Researcher: The target is a CoA pyrophosphatase from Nakamurella, and the binder is a 94-residue minibinder.

Target sequence: MQPLIHRYRSGPVPLLADRGFRPGTQTQRRSAVLMLLGEGPSGPDLLLTQRAAGMRTHSGQPAFPGGAVDVGEDAVMAALREGQEETGLDPAGVTPAMVLPELFLAASGFVVEPVLAYWHRPGPIRSVNAAETVSVARVPIAELADPANRVQVRIRHYTGPGFVVAGMTVWGFTGALVDSVLDMGGWAVPWSTDRVIDIEQNPALGITRSTR

Starting binder: GSEKWRRLFREFERDARRFAGESPATQALKAFLSLSSRVRAAAETEEERRAFRRALRRAFRLLILADFGGDPREVLREVLETIREFFAEQIRRS

Co-folded model of the target and the binder:
């Protein structure tokens, strides 16, 4: 328990700005995501949600709990509130460890504050609203780090890290954050970038494995 | 009541027409900001606040896709649909 928190507090903090951060002229809005690290039956794990279908061709991609920071909140408060609203987790069982460097997402205009937290007292979780969240899962770090589960994901102009785990494909913004967690935790191992999944040719990958 | 939500929806639609000449990504951001600014104080019940936060969360996830390979025109369409569904639900409930 404590060694995991200490490792994250003392490790280098990757800068996501080089992957998707660009200065812009638009009014910024603040949001937060909860990167909840726990000790589960299969070792360290991360809490992920799978969203109800959004775009017709990119349905239901996995995400960390999160959303807009309200007036009177900081990022930690927002991340915990969103985690509770989406999964039913008890915030009293969660210890915030650090707020990672903020990310300005130039096309969207958001400033995102990733909140790394430790689940010192894990408890029951569920999809609180089935119309919003299809499933909630604790995904073992060992599965995310396994080179056999690592892919490159391509969509239009974007290429980035992907993870085929637990019946889902983690990619995009969430995939970039998972990649950063693996680096900070010392869990990253070499993997082949030769396996590429093109999201436009595989629109159901947010839910099921590709037959290609 | 329903008159509050119908007025806010008309104001939102007016905003959407004002920024219709901008890029799809900028329109999507401005639509999100319009929802956020116009509704936050108007959501009085816990159910209204929960519905508002759900709409914001969905719009937030859609906007992020614009930075990670999402088609900006599809992102805009989905953001506008999300907002219009939110208002339709509030009008129906009130």
């Amino acid at each position: 328990m404590q060694p995991l928190i200490h490792r994250y507090r003392s490790g280098p903090v990757p800068l996501l700005a080089d992957r998707g951060f660009r200065p812009g002229t638009q009014t910024q809005r603040r949001s937060a995501v909860l990167m909840l690290l726990g000790e589960g039956p299969s070792g360290p794990d991360l809490l992920l949600t799978q969203r109800a279908a959004g775009m017709r061709t990119h349905s239901g991609q996995p995400a960390f709990p999160g959303g807009a920071v309200d007036v009177g909140e900081d990022a930690v408060m927002a991340a915990l509130r969103e985690g509770q609203e989406e999964t039913g987790l008890d915030p009293a069982g969660v210890t915030p460890a650090m707020v990672l460097p903020e990310l300005f997402l130039a096309a969207s205009g958001f400033v995102v504050e990733p909140v790394l937290a430790y689940w010192h007292r894990p408890g029951p979780i569920r999809s609180v609203n089935a119309a919003e969240t299809v499933s909630v899962a604790r995904v073992p770090i060992a599965e995310l780090a396994d080179p056999a589960n690592r892919v490159q994901v391509r969509i239009r102009h974007y290429t980035g890290p992907g993870f085929v785990v637990a019946g889902m494909t983690v990619w995009g913004f969430t995939g970039a954050l998972v990649d950063s967690v693996l680096d900070m935790g010392g869990w990253a191992v070499p993997w082949s970038t030769d396996r590429v999944i093109d999201i436009e040719q595989n629109p159901a990958l947010g839910i099921t494995r590709s037959t290609r | 009541g329903s008159e509050k939500w119908r007025r806010l929806f008309r104001e939102f639609e007016r905003d959407a027409r004002r920024f219709a000449g901008e890029s799809p990504a900028t329109q999507a951001l401005k639509a999100f900001l319009s929802l956020s600014s116009r509704v936050r104080a108007a959501a009085e019940t816990e159910e209204e606040r929960r519905a508002f936060r759900r709409a914001l969360r969905r719009a937030f996830r859609l906007l992020i896709l614009a930075d990670f390979g999402g088609d900006p025109r599809e992102v805009l369409r989905e953001v506008l649909e999300t907002i219009r569904e939110f208002f339709a639900e509030q009008i129906r409930r009130s």

What is the site like?

Modeller: It has an acidic patch around target Glu82, Glu85 and Glu132, and a hydrophobic surface including Leu105, Phe110 and Phe173, beside a loop containing Ala106, Ala107 and Ser108. The binder meets these mainly through its third helix. All structures and outcomes here are computed, not measured.

Researcher: Call the best design so far the template, and compare each mutant with it. What does binder Phe32 to Tyr do?

Modeller: It is predicted to boost binding greatly, and this mutant becomes the template. Both rings, on the second helix, rest against target Phe110. Tyrosine adds a hydroxyl, but no new partner appears, so the contacts don't explain the gain.

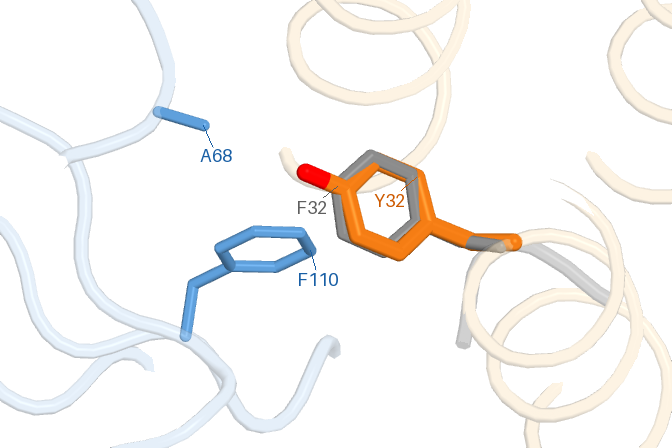
Phe32 to Tyr, with the old side chain gray, the new one orange, and target Ala68 and Phe110 blue. In every panel, a dashed line is a polar contact in that particular model; some don't hold up in repeat predictions, and the text doesn't count them.

Researcher: And Ile64 to Leu, in the third helix?

Modeller: Computed binding goes down, so Ile64 stays. Either side chain touches target Leu105 and Phe173, though isoleucine's branching may fit them better. The mutant also has binder Arg40 near target Arg29, a possible source of repulsion.

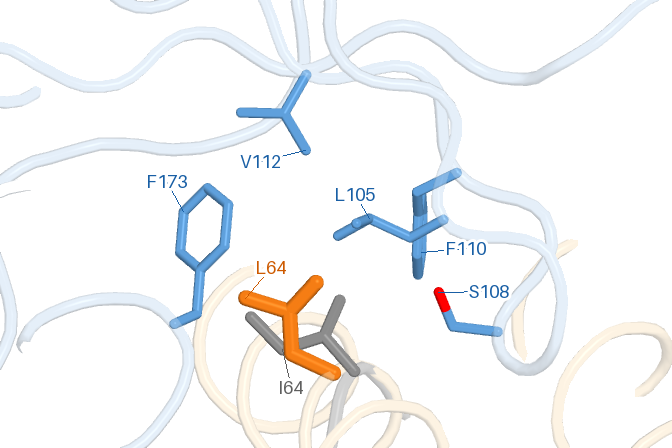
Ile64 to Leu, with target Leu105, Phe110 and Phe173.

Researcher: What about Gly70 to Asp, in the loop after that helix?

Modeller: That is a large predicted loss, and Gly70 is kept. It only grazes target Arg156, yet the mutant cannot be placed reliably on the target. The loop may need a backbone shape that glycine adopts more easily.

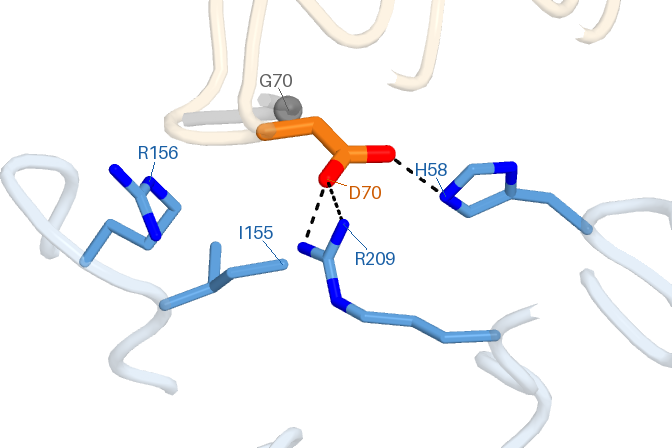
Gly70 to Asp, with target His58, Ile155 and Arg156.

Researcher: Arg53 to Met, in the third helix?

Modeller: This mutant is far less likely to bind, by the model. Arg53 forms a salt bridge with target Glu85, despite lying near target Arg81. Methionine is long but uncharged, and no dependable complex emerges with it.

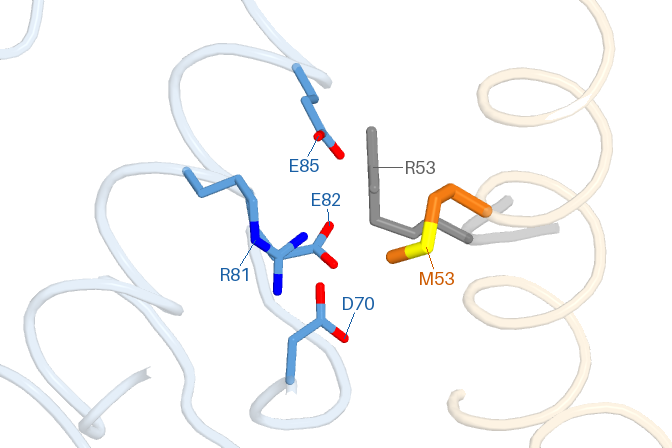
Arg53 to Met, with target Arg81, Glu82 and Glu85.

Researcher: And Arg53 to Ser?

Modeller: Computed binding falls steeply again, with no trustworthy placement, so Arg53 stays. Neither a long hydrophobic side chain nor a small polar one replaces it, which suggests that its charge pairing with target Glu85 matters.

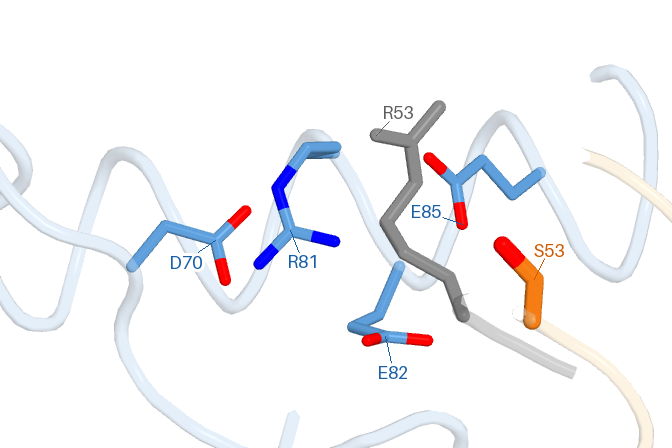
Arg53 to Ser, with target Arg81, Glu82 and Glu85.

Researcher: What about Leu29 to Val together with Ala66 to Leu?

Modeller: The pair gives a predicted gain, and both enter the template. On the second helix, binder Leu29 lies against target Arg29, whereas valine meets target Ser108. On the third, Ala66 hardly reaches target Ala107, while the larger leucine nestles against it. Fuller coverage of that target loop may help, but neither change can be credited alone.

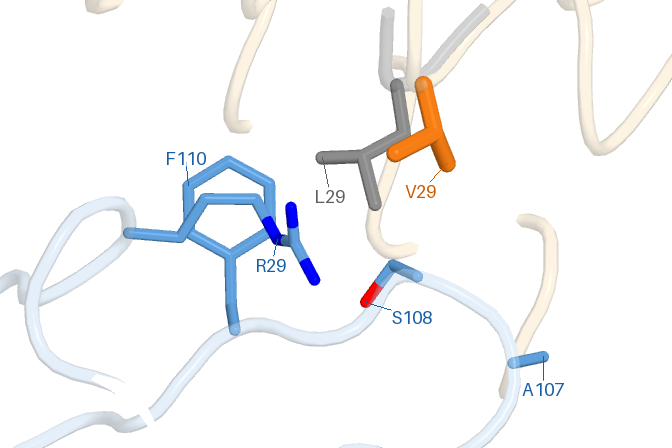
Leu29 to Val, with target Arg29, Ala107 and Ser108.

Researcher: Glu78 to Asp, in the fourth helix?

Modeller: Computed binding is about the same, and the template stands. Glu78 leans on target Arg56, while the shorter aspartate only brushes Arg56 and Thr57. Binder Phe68 also trades contact with target Phe21 for Leu105, with no evident net effect.

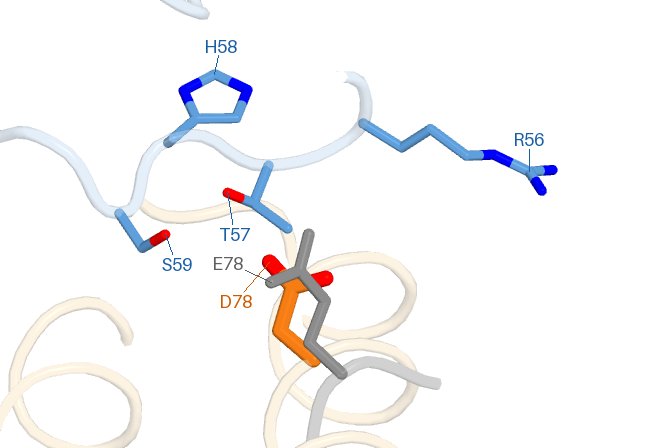
Glu78 to Asp, with target Arg56, Thr57 and His58.

Researcher: How does Leu33 to Asp fare, in the second helix?

Modeller: Computed binding goes up, and Asp33 joins the template. Leucine merely rests against target Arg29, whereas aspartate forms a salt bridge with it, a plausible reason for the gain. Binder Arg77 also ceases to sit near target Arg56, which may ease repulsion, although binder Glu78 loses its packing there.

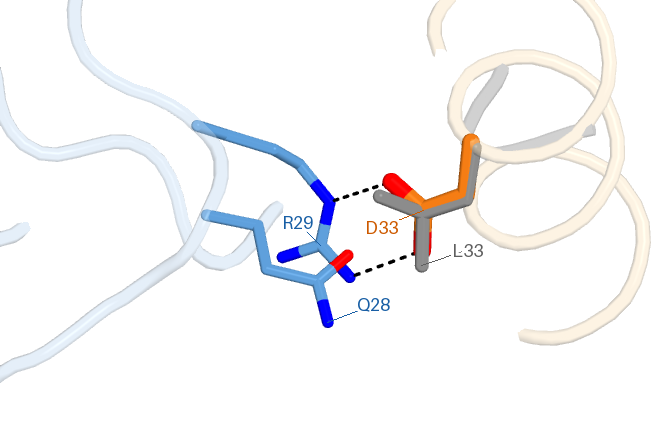
Leu33 to Asp, with target Gln28 and Arg29.

Researcher: Arg57 to Phe, combined with Phe68 to Leu?

Modeller: Together they are predicted to diminish binding greatly, and neither is kept. Arg57, on the third helix, makes salt bridges with target Glu82, Glu85 and Glu132. Binder Phe68, in the following loop, sits among target Phe21, Leu105, Tyr158, Gly172 and Phe173. The mutant has no reliable bound arrangement. Losing the charge, the aromatic ring at 68, or both could be responsible.

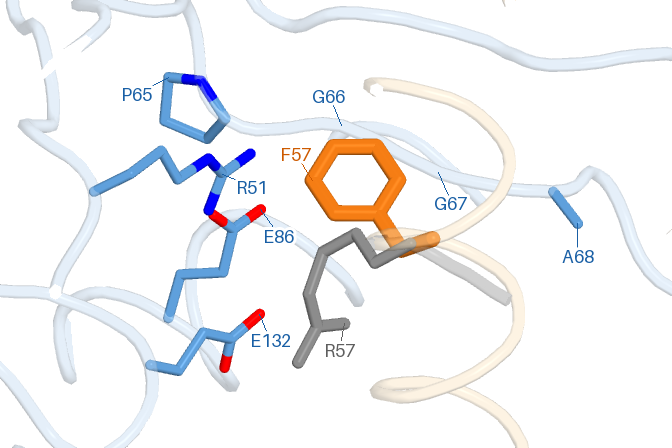
Arg57 to Phe, laid onto the template's pose, with target Arg51, Glu86 and Glu132.

Researcher: Glu74 to Asp, in the fourth helix?

Modeller: The prediction hardly moves, so Glu74 stays. Glutamate skims target Thr57, and aspartate skims target His58 and Ser210. Both seem too peripheral to matter much.

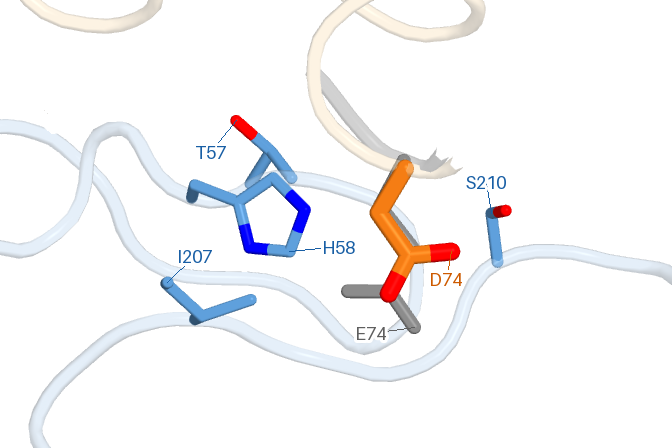
Glu74 to Asp, with target Thr57, His58 and Ser210.

Researcher: What does Glu78 to Asp do on the present template?

Modeller: Predicted binding again holds level, and the change is left out. Here Glu78 touches target Met55 and hydrogen-bonds to Thr57, while aspartate scarcely reaches target Arg56 and Thr57. Elsewhere, binder Asp71 gains contact with target Arg156, and binder Arg57 loses contact with target Gly66. The hydrogen bond seems dispensable, or its loss is offset.

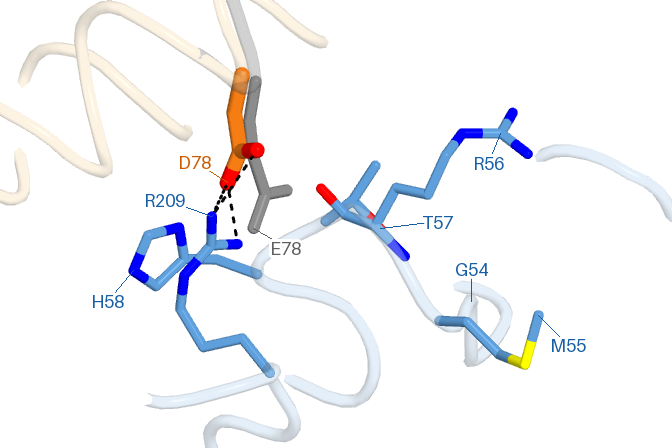
Glu78 to Asp, with target Met55, Arg56 and Thr57.

Researcher: What about Asp67 to Lys, at the end of the third helix?

Modeller: Computed binding drops sharply, so Asp67 stays. The aspartate lies against target Leu105 and Ala107, and hydrogen-bonds to the backbone of Ala106, Ala107 and Ser108 as well as to the Ser108 side chain. With lysine, no convincing complex appears. A longer, positive side chain cannot accept hydrogen bonds as aspartate does, which probably costs the binder its hold on this loop.

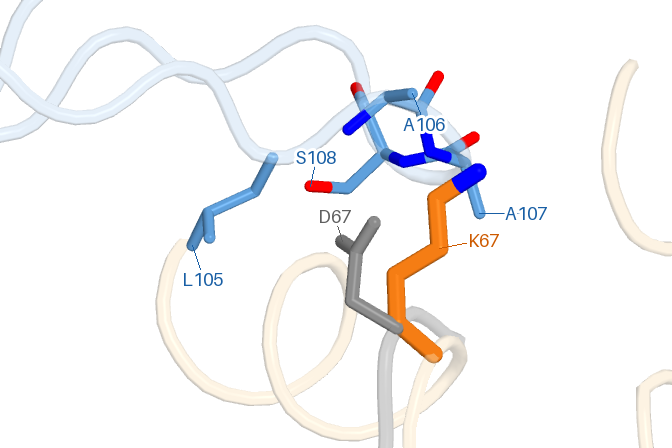
Asp67 to Lys, laid onto the template's pose, with target Leu105, Ala106, Ala107 and Ser108.

Researcher: Leu62 to Met, in the same helix?

Modeller: There is no clear predicted gain or loss, so Leu62 remains. Leucine makes glancing contact with target His58, and methionine with target Arg51. One hydrophobic side chain replaces another where neither is much engaged.

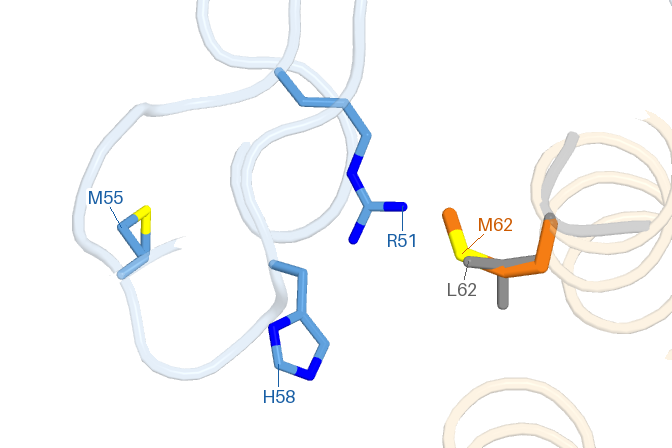
Leu62 to Met, with target Arg51, Met55 and His58.

Researcher: Glu74 to Lys?

Modeller: This mutant is about as likely to bind, by the model, and the template stands. Glutamate only skims target Thr57, and lysine only skims target Gln201. Neither shortening the side chain nor reversing its charge has much effect, as fits a position on the rim of the interface.

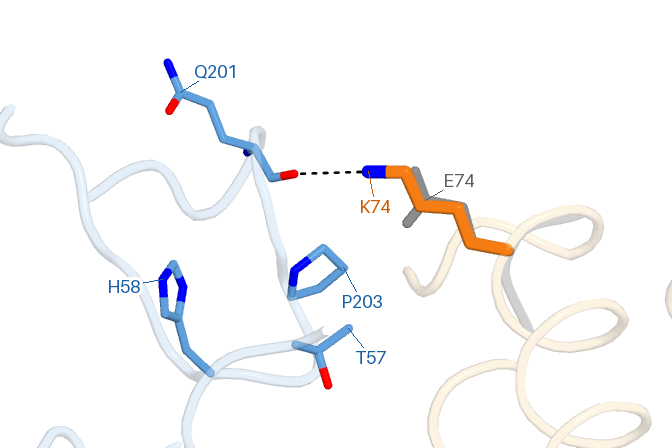
Glu74 to Lys, with target Thr57, His58 and Gln201.

Researcher: How does Phe68 to Met fare?

Modeller: It is predicted to diminish binding, so Phe68 is retained. Methionine still reaches target Tyr158, Gly172 and Phe173 and adds Trp171, but gives up Phe21 and Leu105. Binder Ile64 also loses touch with target Phe110, while binder Arg61 gains a hydrogen bond to the backbone of target Gly66. The broad, rigid ring probably fills this hydrophobic spot better than a flexible chain.

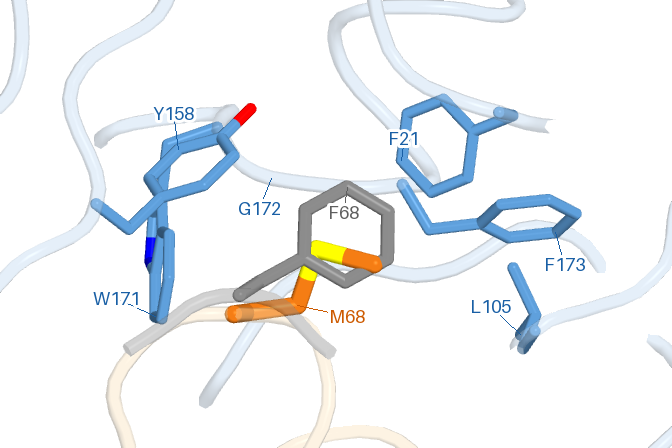
Phe68 to Met, with target Phe21, Leu105, Tyr158, Trp171 and Phe173.

Researcher: And Phe60 to Ala, in the third helix?

Modeller: Computed binding is essentially unchanged, and Phe60 stays. Its ring touches target Ser31, Phe110 and Val112, whereas alanine reaches only Phe110. Binder Arg50 gains contact with target Glu85, which might compensate, but the contacts don't clearly explain why so large a side chain can be spared.

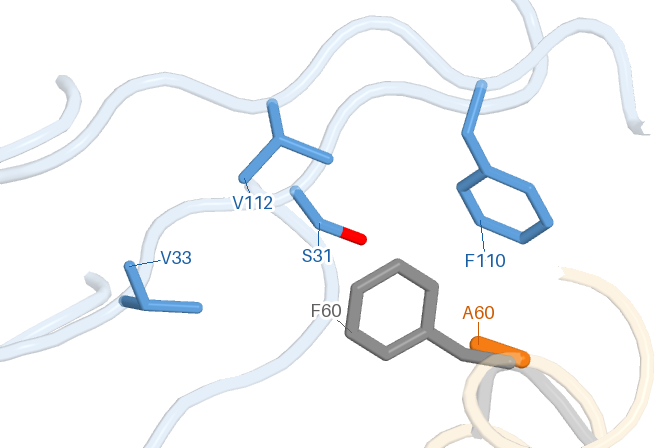
Phe60 to Ala, with target Ser31, Phe110 and Val112.

Researcher: Which design ranks best overall?

Modeller: The template carrying Leu29 to Val, Phe32 to Tyr, Leu33 to Asp and Ala66 to Leu. By the model it is far more likely to bind than the start, and its interface is predicted with confidence.

Final binder: GSEKWRRLFREFERDARRFAGESPATQAVKAYDSLSSRVRAAAETEEERRAFRRALRRAFRLLILLDFGGDPREVLREVLETIREFFAEQIRRS

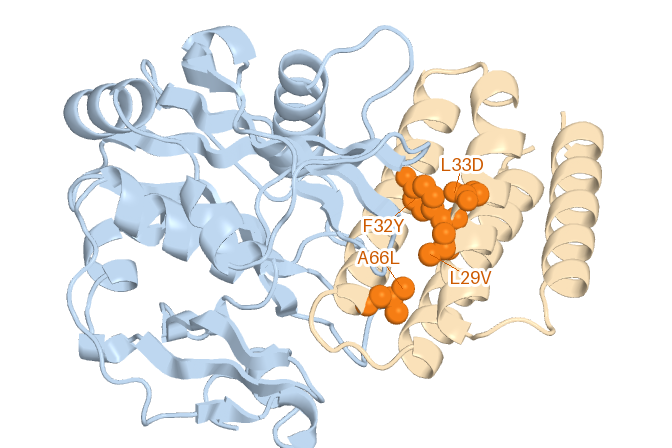
The final complex, with the target pale blue, the binder pale orange, and the side chains that differ from the start as orange spheres.

Researcher: So what does this target want from a binder?

Modeller: The predictions favor a third helix that brings positive charge to the acidic patch, with binder Arg53 facing target Glu85. Binder Arg57 probably serves a similar role, though its change is not isolated. They also favor a short hydrogen-bond acceptor, binder Asp67, against the target loop around Ala107. On the hydrophobic surface, isoleucine is preferred to leucine at binder position 64, and phenylalanine to methionine at 68.

Around that core, they favor tyrosine at binder position 32 beside target Phe110, aspartate at 33 opposite target Arg29, and binder Val29 and Leu66 as a pair. Binder positions 60, 62, 74 and 78 tolerate the changes tried, without a predicted gain. The changes most to be avoided, by the model, are removing the charge at 53, putting lysine at 67, replacing Gly70 with aspartate, and combining phenylalanine at 57 with leucine at 68.